# Fitting a nanobody to a Parcubacteria PPC domain

A binder at this site faced a problem of mixed chemistry. Small nonpolar side chains, histidines and a tyrosine lay among glutamates and arginines, so covering the surface also meant accommodating charges of both signs. The target was a PPC domain-containing protein from the Parcubacteria group, possibly a single domain of it, and the binder was a nanobody.

Target sequence: MKHLLSNPWHEIVRFDRGEEAVAALAAFVKESNIRAGWIFAIGSADMVELSYYDTKKRAYARRTFREFLEVVGVSGNISWRSGEPALHLLGSFGRTDYSTVSGHIHSLQSAATLEVFIHKIDGELTRAQDSGTGLTLLQ

Starting nanobody: QVQLAESGGGLVQPGGSLRLSCSASGGLFGVFDLGWYRQAPGKQRELVASILGSWDGATNYADSVKGRFTISRDNVEKRVYLEMNNLKPEDTAVYYCNAYRAGKNYWGQGTQVTVSS

Predicted starting complex, target first:
Amino acid sequence: MKHLLSNPWHEIVRFDRGEEAVAALAAFVKESNIRAGWIFAIGSADMVELSYYDTKKRAYARRTFREFLEVVGVSGNISWRSGEPALHLLGSFGRTDYSTVSGHIHSLQSAATLEVFIHKIDGELTRAQDSGTGLTLLQ
Amino acid sequence: QVQLAESGGGLVQPGGSLRLSCSASGGLFGVFDLGWYRQAPGKQRELVASILGSWDGATNYADSVKGRFTISRDNVEKRVYLEMNNLKPEDTAVYYCNAYRAGKNYWGQGTQVTVSS
């Protein structure tokens, strides 16, 4: 992971070929003490692990895609849960046939480059599990 | 690299309770999916319970243990727990702590649980 720009409001980082972004961003957010923010990214991936929440089962269905993918976009936020960063990331990924796969991102490996823009919010956001929905919600 | 160590196994009577603990070292603990698996003699290792390391921390249980077992994690202390209540002879197995991330699994060495009258 390369640090390209840092100021009071923004952190810009780049991932190179073969680097897994989600764990590295979580570590960076923790080390930099970023308590709230937005994450946006574009680039390419050769592996993404996606899920969706099945409300009937109250569980996630998860799938790994191991292929070249255009990262059309990652949208997410930064909060904290139980003393650790909680990165809530969703994305859309273009396949070589121009079809798209989308969902919650659990892991994402850069194929050539992944450009990540972090907008820092002055303040703190936390998450906790909601008994009514079974989801871990912003508080 | 993650290293895992289980404790809390032992011999217990049917209907009894045990609490398993697993300590972890290395890595950013909060991003790992954590779980407990078990393996009885002559059987394949099976999932007992899991707790996700994603932003939501969702839990999942094998049907055979729902309502009797509870998984939890402490990200500050880097521990995962399994509370086992109303234990039955069929719960007898070696219990393994597991951590999963991005296609990689890390395993503890296991702790024996024996439920016998």

All structures and binding effects described here were computed rather than measured, so however plausible, they remain predictions. Residues are numbered sequentially along each chain, without an antibody numbering scheme. Each variant carried changes to the nanobody and was compared with the parent, the best design up to that point.

## CDR2 and the flanking loops

The pair S54G and G57H, both in CDR2, was predicted to leave binding about the same. Ser54 had only grazed the target's His106, and Gly57 its Arg81. Now both the Gly54 backbone and His57 hydrogen-bonded to Arg81, but the binder's Asp56 traded a backbone bond with target Thr136 for packing. The new contacts brought no clear advantage, and the parent was kept.

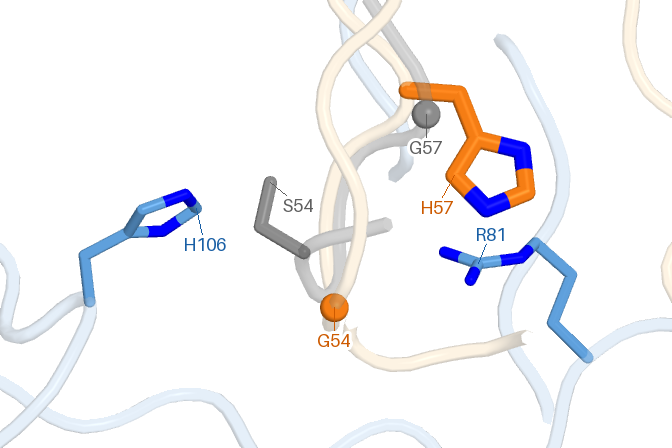
S54G and G57H near Arg81 and His106, with old side chains in gray, new ones in orange and target residues in blue. Here and below, any dashes link polar atoms that lie close in one sampled model; some don't hold up in repeat predictions, and the text doesn't count them.

G57Y, together with R101Y in CDR3, was predicted to strengthen binding. Tyr57 packed against target Arg81, which glycine had scarcely reached. Arg101 had formed a salt bridge with target Glu20 and a hydrogen bond to the His106 backbone; Tyr101 instead packed against and hydrogen-bonded to both Glu20 and the backbone of Ala23. Rings that combine surface coverage with a polar tip plausibly suited these spots, though neither change could be credited alone. This variant became the parent.

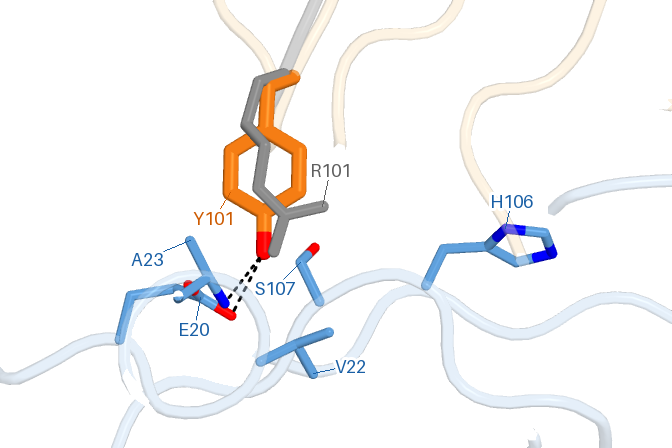
R101Y beside target Glu20, Ala23 and His106.

Combining D56F with Y101V was predicted to weaken binding sharply. Asp56 had bonded to target Thr136, and Tyr101 to Glu20 and Ala23, but the variant could not be placed reliably on the target. With no trustworthy contacts to read, the cause remained open, and the parent stood.

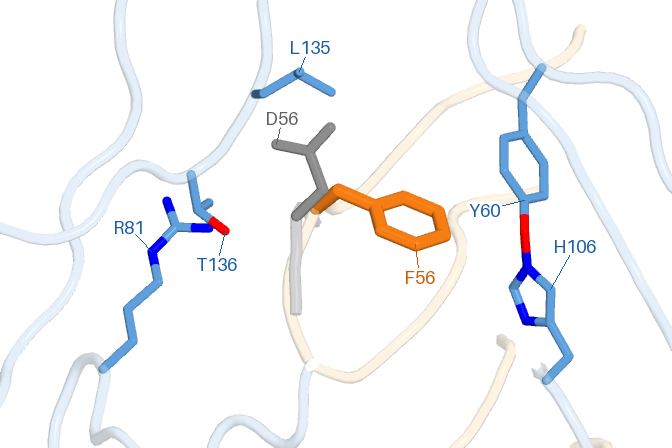
D56F near target Tyr60, His106 and Thr136.

Pairing D56F with L28Y in CDR1 was predicted to strengthen binding. Leu28 had rested on target Ala23 and Ala27, whereas Tyr28 covered Ala26, Ala27 and Lys30 and hydrogen-bonded to Glu84. Phe56 kept a link to target Thr136 through its backbone and packed against Tyr60, His104 and His106, a ring-rich patch likely to suit another ring. Both changes entered the parent. Phe56 was thus acceptable in this setting, which cast suspicion on Val101 in the previous variant.

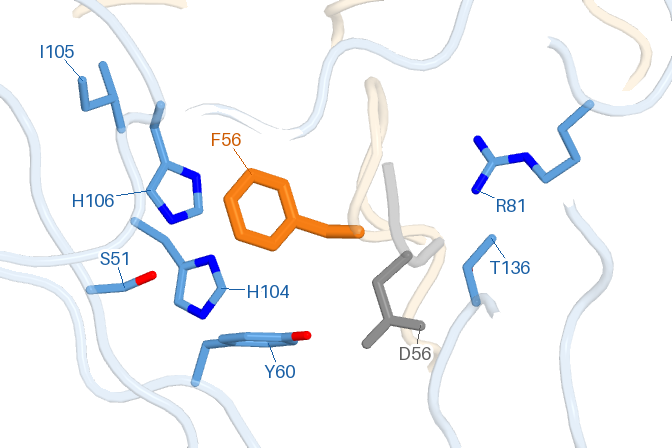
D56F among target Tyr60, His104, His106 and Thr136.

## The CDR2 tip and its neighbors

On its own, W55Y was predicted to strengthen binding. Trp55 had packed against target Tyr60, Leu87, His88, His104 and Arg127. Tyrosine gave up Tyr60, His104 and a backbone bond to Thr136, but gained Ala86 and a hydrogen bond to His88. The binder's Ser54 also bonded to the backbone of target Pro85. A slimmer ring with a hydroxyl apparently fitted better, and it was carried forward.

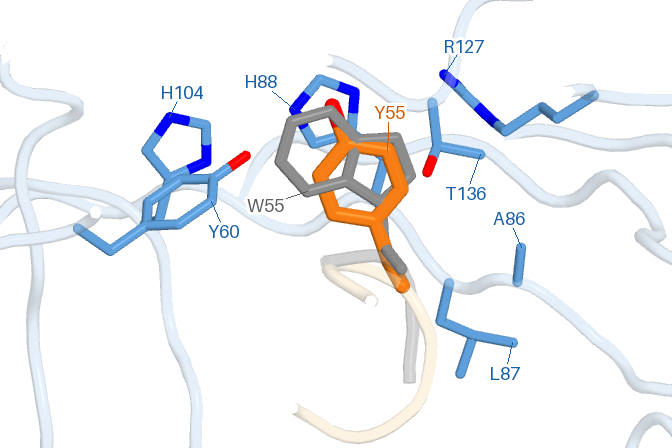
W55Y beside target Ala86, Leu87, His88 and Arg127.

A large predicted weakening of binding followed Y55N with F56L. Asn55 merely brushed the surface that tyrosine had covered, and Leu56 held target Tyr60 but lost His104 and His106. The binder's Ser54 and Tyr28 lost contacts too, suggesting that removing both rings had unsettled the wider interface.

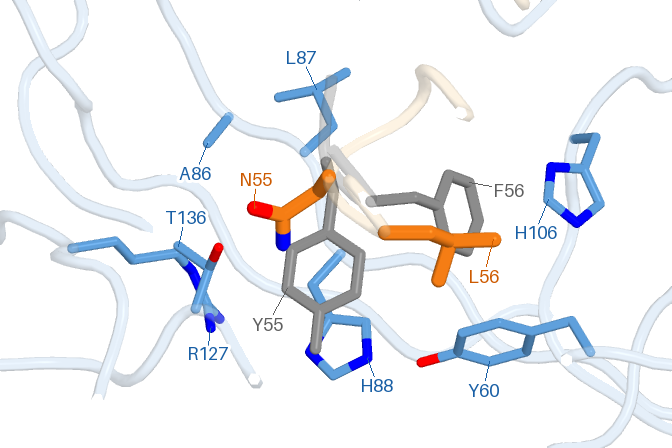
Y55N and F56L near target Tyr60, His88 and His106.

Y57K alone was predicted to weaken binding greatly. Lysine still packed against target Arg81, as tyrosine had, but brought a positive charge close to it. Repulsion was the likely cause.

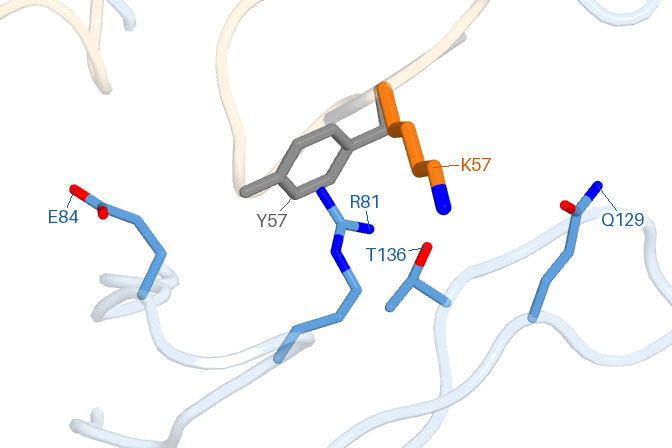
Y57K next to target Arg81.

With F56I, binding was predicted to weaken sharply. Isoleucine retained target Tyr60 but lost His104 and His106, and its backbone bonded to Arg81 instead of Thr136. The binder's Leu52 and Ser54 also lost their contacts. Hydrophobicity was seemingly insufficient without the reach of a flat ring.

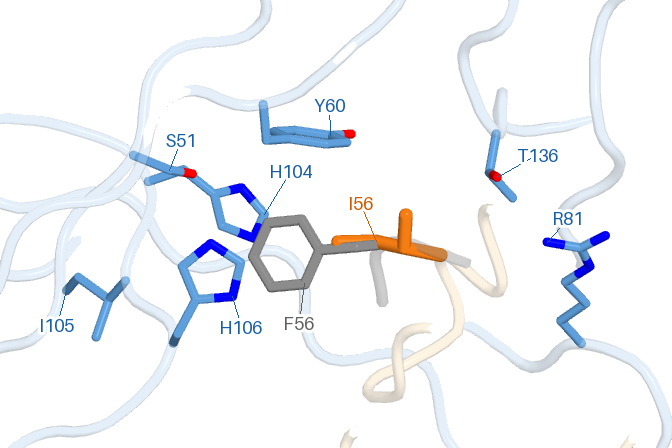
F56I among target Tyr60, Arg81, His104 and His106.

L52G with F56L, both in CDR2, was predicted to weaken binding severely. Leu52 had packed against target Tyr60, while glycine made no lasting contact. Leu56 preserved Tyr60, His106 and the backbone bond to Thr136, but missed His104. Thinner packing and a more flexible loop may both have contributed.

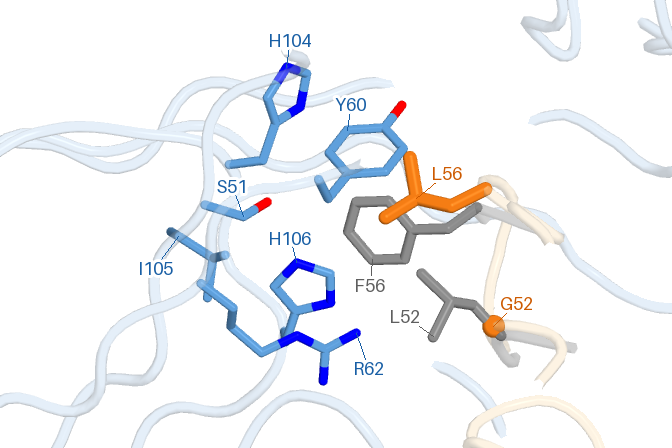
L52G and F56L near target Tyr60, His104 and His106.

Introducing Y55W alongside Y101H was predicted to weaken binding. Trp55 recovered target Tyr60, His104 and Thr136 at the expense of Ala86, Leu87 and the His88 hydrogen bond. His101 still bonded to target Glu20 but exchanged Ala23 for Val22. Tyrosine had already outperformed tryptophan at position 55, so the histidine's share was uncertain.

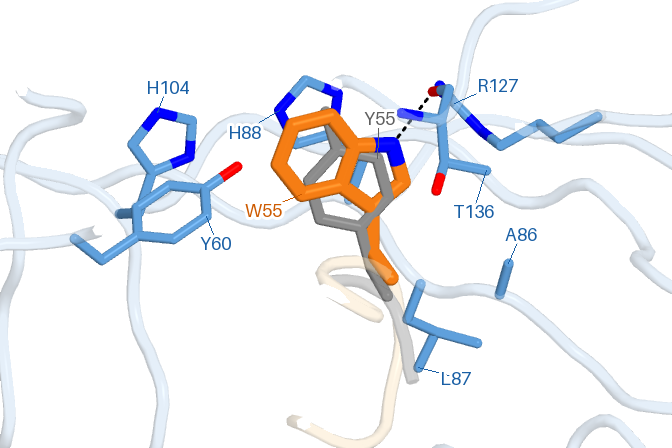
Y55W beside target Tyr60, His88, His104 and Thr136.

The variant with L52Y and Y55H was predicted to weaken binding greatly. Tyr52 added packing on target Arg62 and a hydrogen bond to the Tyr60 backbone. His55, however, left tyrosine's site by target His88 and only skimmed Ser51 and the stretch from His104 to His106. The gains at position 52 apparently came with a poorer overall pose.

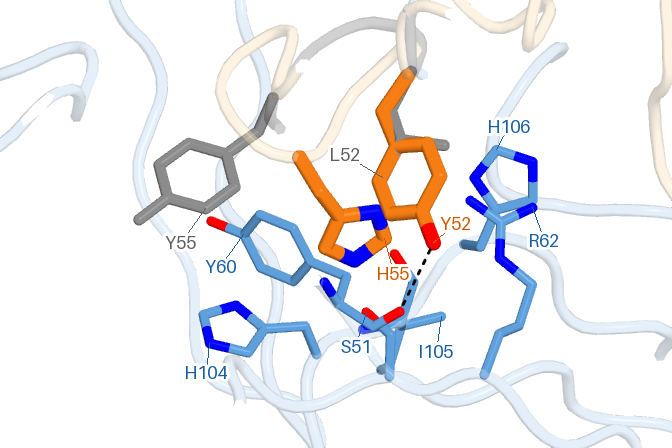
L52Y and Y55H near target Tyr60, Arg62 and His106, with the old binder overlaid on the new pose.

For S54L with Y101S, the prediction was a steep weakening of binding. Leu54 lacked the hydroxyl to bond to the target's Pro85 backbone and made only glancing contacts. Ser101, probably too short, kept none of tyrosine's hold on target Glu20, Ala23 and Ser107. Either loss could have mattered.

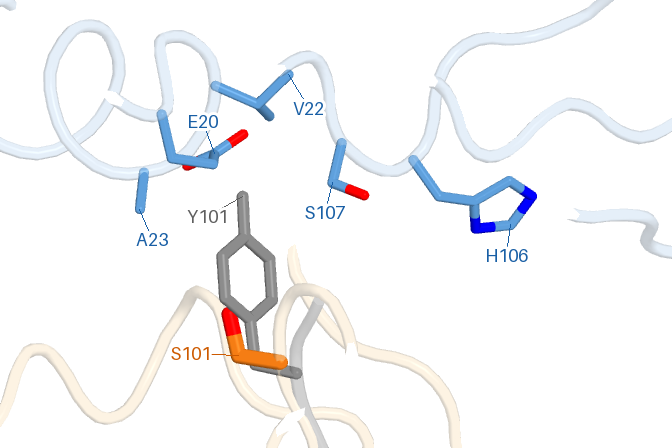
Y101S near target Glu20, Ala23 and Ser107.

Y55N by itself was predicted to weaken binding sharply. Asparagine packed against target Leu87 and bonded to its backbone, but abandoned Ala86, His88 and Arg127. A new hydrogen bond evidently could not substitute for the ring's coverage.

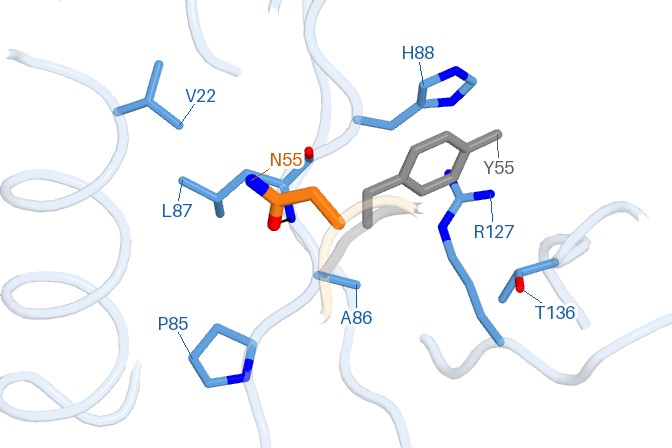
Y55N beside target Ala86, Leu87, His88 and Arg127.

## Around the rim and across the center

In CDR1, D33I was predicted to weaken binding greatly. Asp33 had formed a salt bridge with target Arg62, and isoleucine could only pack against it. Leaving that positive charge without its partner probably accounted for the loss.

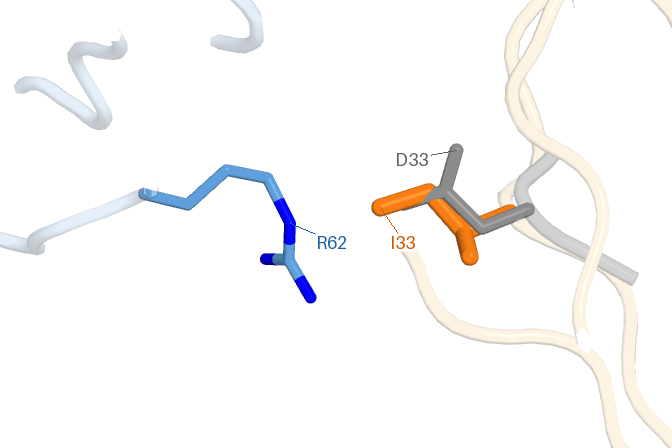
D33I next to target Arg62.

Y28R with Y101W was predicted to weaken binding severely. Arg28 shifted to target Ala23 and Ala24, leaving Ala26, Ala27, Lys30 and Glu84. Trp101 covered much the same surface as tyrosine but lost the hydrogen bonds to target Glu20 and Ala23. Both missing hydroxyls may have counted.

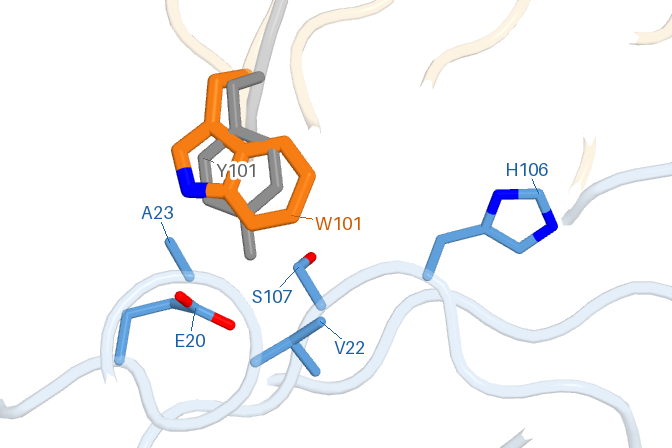
Y101W among target Glu20, Val22, Ala23 and Ser107.

Y55A was predicted to weaken binding. Alanine made only faint contact with target Ala86 and Leu87 and lost His88 and Arg127, again pointing to the ring's value. The penalty was milder than with asparagine, a difference the contacts did not explain.

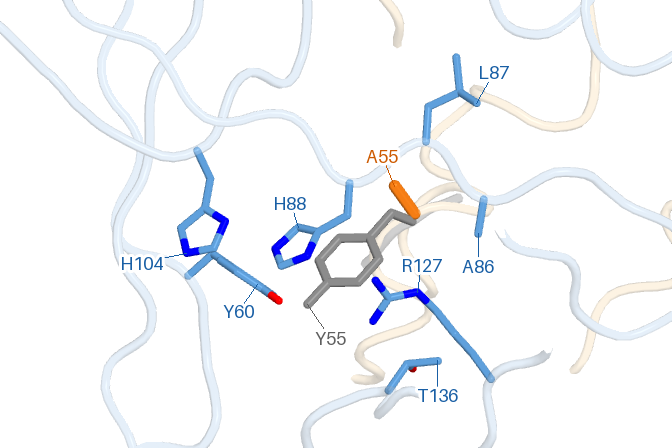
Y55A near target Ala86, Leu87 and His88.

L52W, with Y100R in CDR3, was predicted to weaken binding. Trp52 extended leucine's packing from target Tyr60 to Arg62 and His106, but the binder's Tyr55 lost Ala86 and Leu87. Arg100 turned tyrosine's hydrogen bond with target Glu49 into a salt bridge while also approaching Arg62. Crowding, repulsion or both may have outweighed the gains.

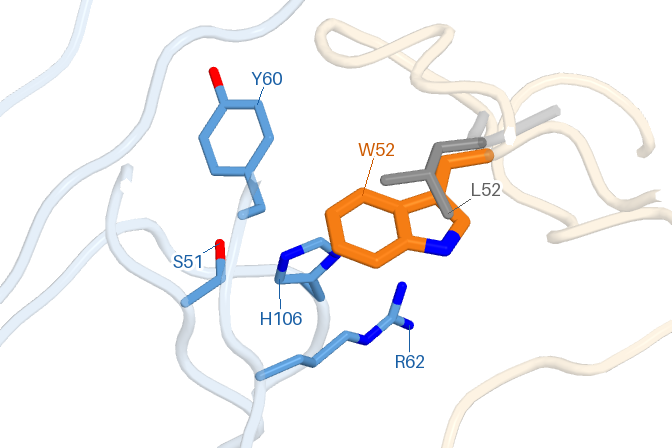
L52W beside target Tyr60, Arg62 and His106.

Restoring starting residues with F56D and Y101R was predicted to weaken binding sharply. Asp56 kept only the backbone bond to target Thr136. Arg101 regained its salt bridge with target Glu20 and its bond to the His106 backbone, but lost the packing on Glu20, Ala23 and Ser107. These polar links seemingly could not replace both rings.

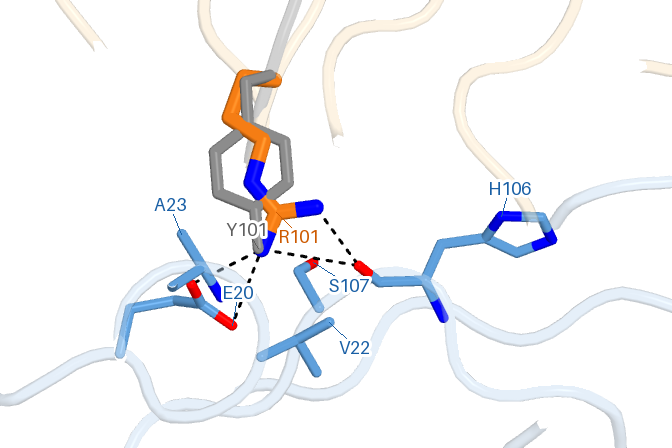
Y101R near target Glu20, Ala23 and His106.

## The interface as a whole

The best design was the parent established by W55Y, which also carried L28Y, D56F, G57Y and R101Y. It had a confidently modelled interface and was predicted to bind far more strongly than the starting nanobody.

Final nanobody: QVQLAESGGGLVQPGGSLRLSCSASGGYFGVFDLGWYRQAPGKQRELVASILGSYFYATNYADSVKGRFTISRDNVEKRVYLEMNNLKPEDTAVYYCNAYYAGKNYWGQGTQVTVSS

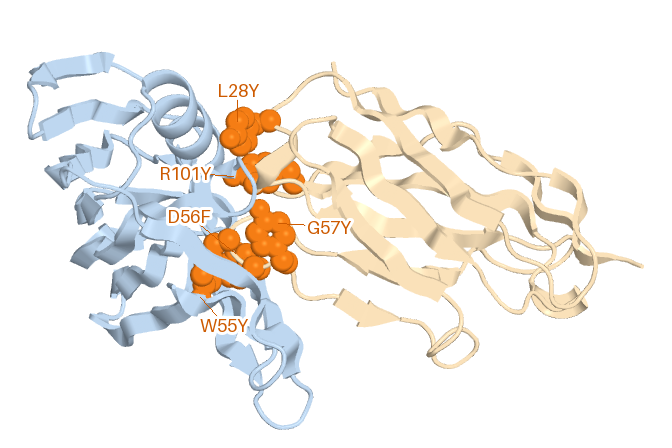
The whole final complex, with the target in pale blue, the binder in pale orange and side chains that differ from the start as orange spheres.

The predictions favored an aromatic CDR2 tip: Tyr55 packing against and bonding to target His88, Phe56 spanning target Tyr60, His104 and His106, and neutral Tyr57 against target Arg81. They also favored an acid at binder position 33 opposite target Arg62. Single changes supported each of these preferences.

On evidence from paired changes only, the predictions favored tyrosines at binder positions 28, 100 and 101, each bonding to a target glutamate (Glu84, Glu49 and Glu20, respectively), along with Leu52 and Ser54 supporting the CDR2 tip. They argued against smaller or nonaromatic side chains at positions 55 and 56, tryptophan in place of Tyr55, loss of the Asp33 salt bridge, and positive charge beside the target's Arg81 or, less certainly, its Arg62.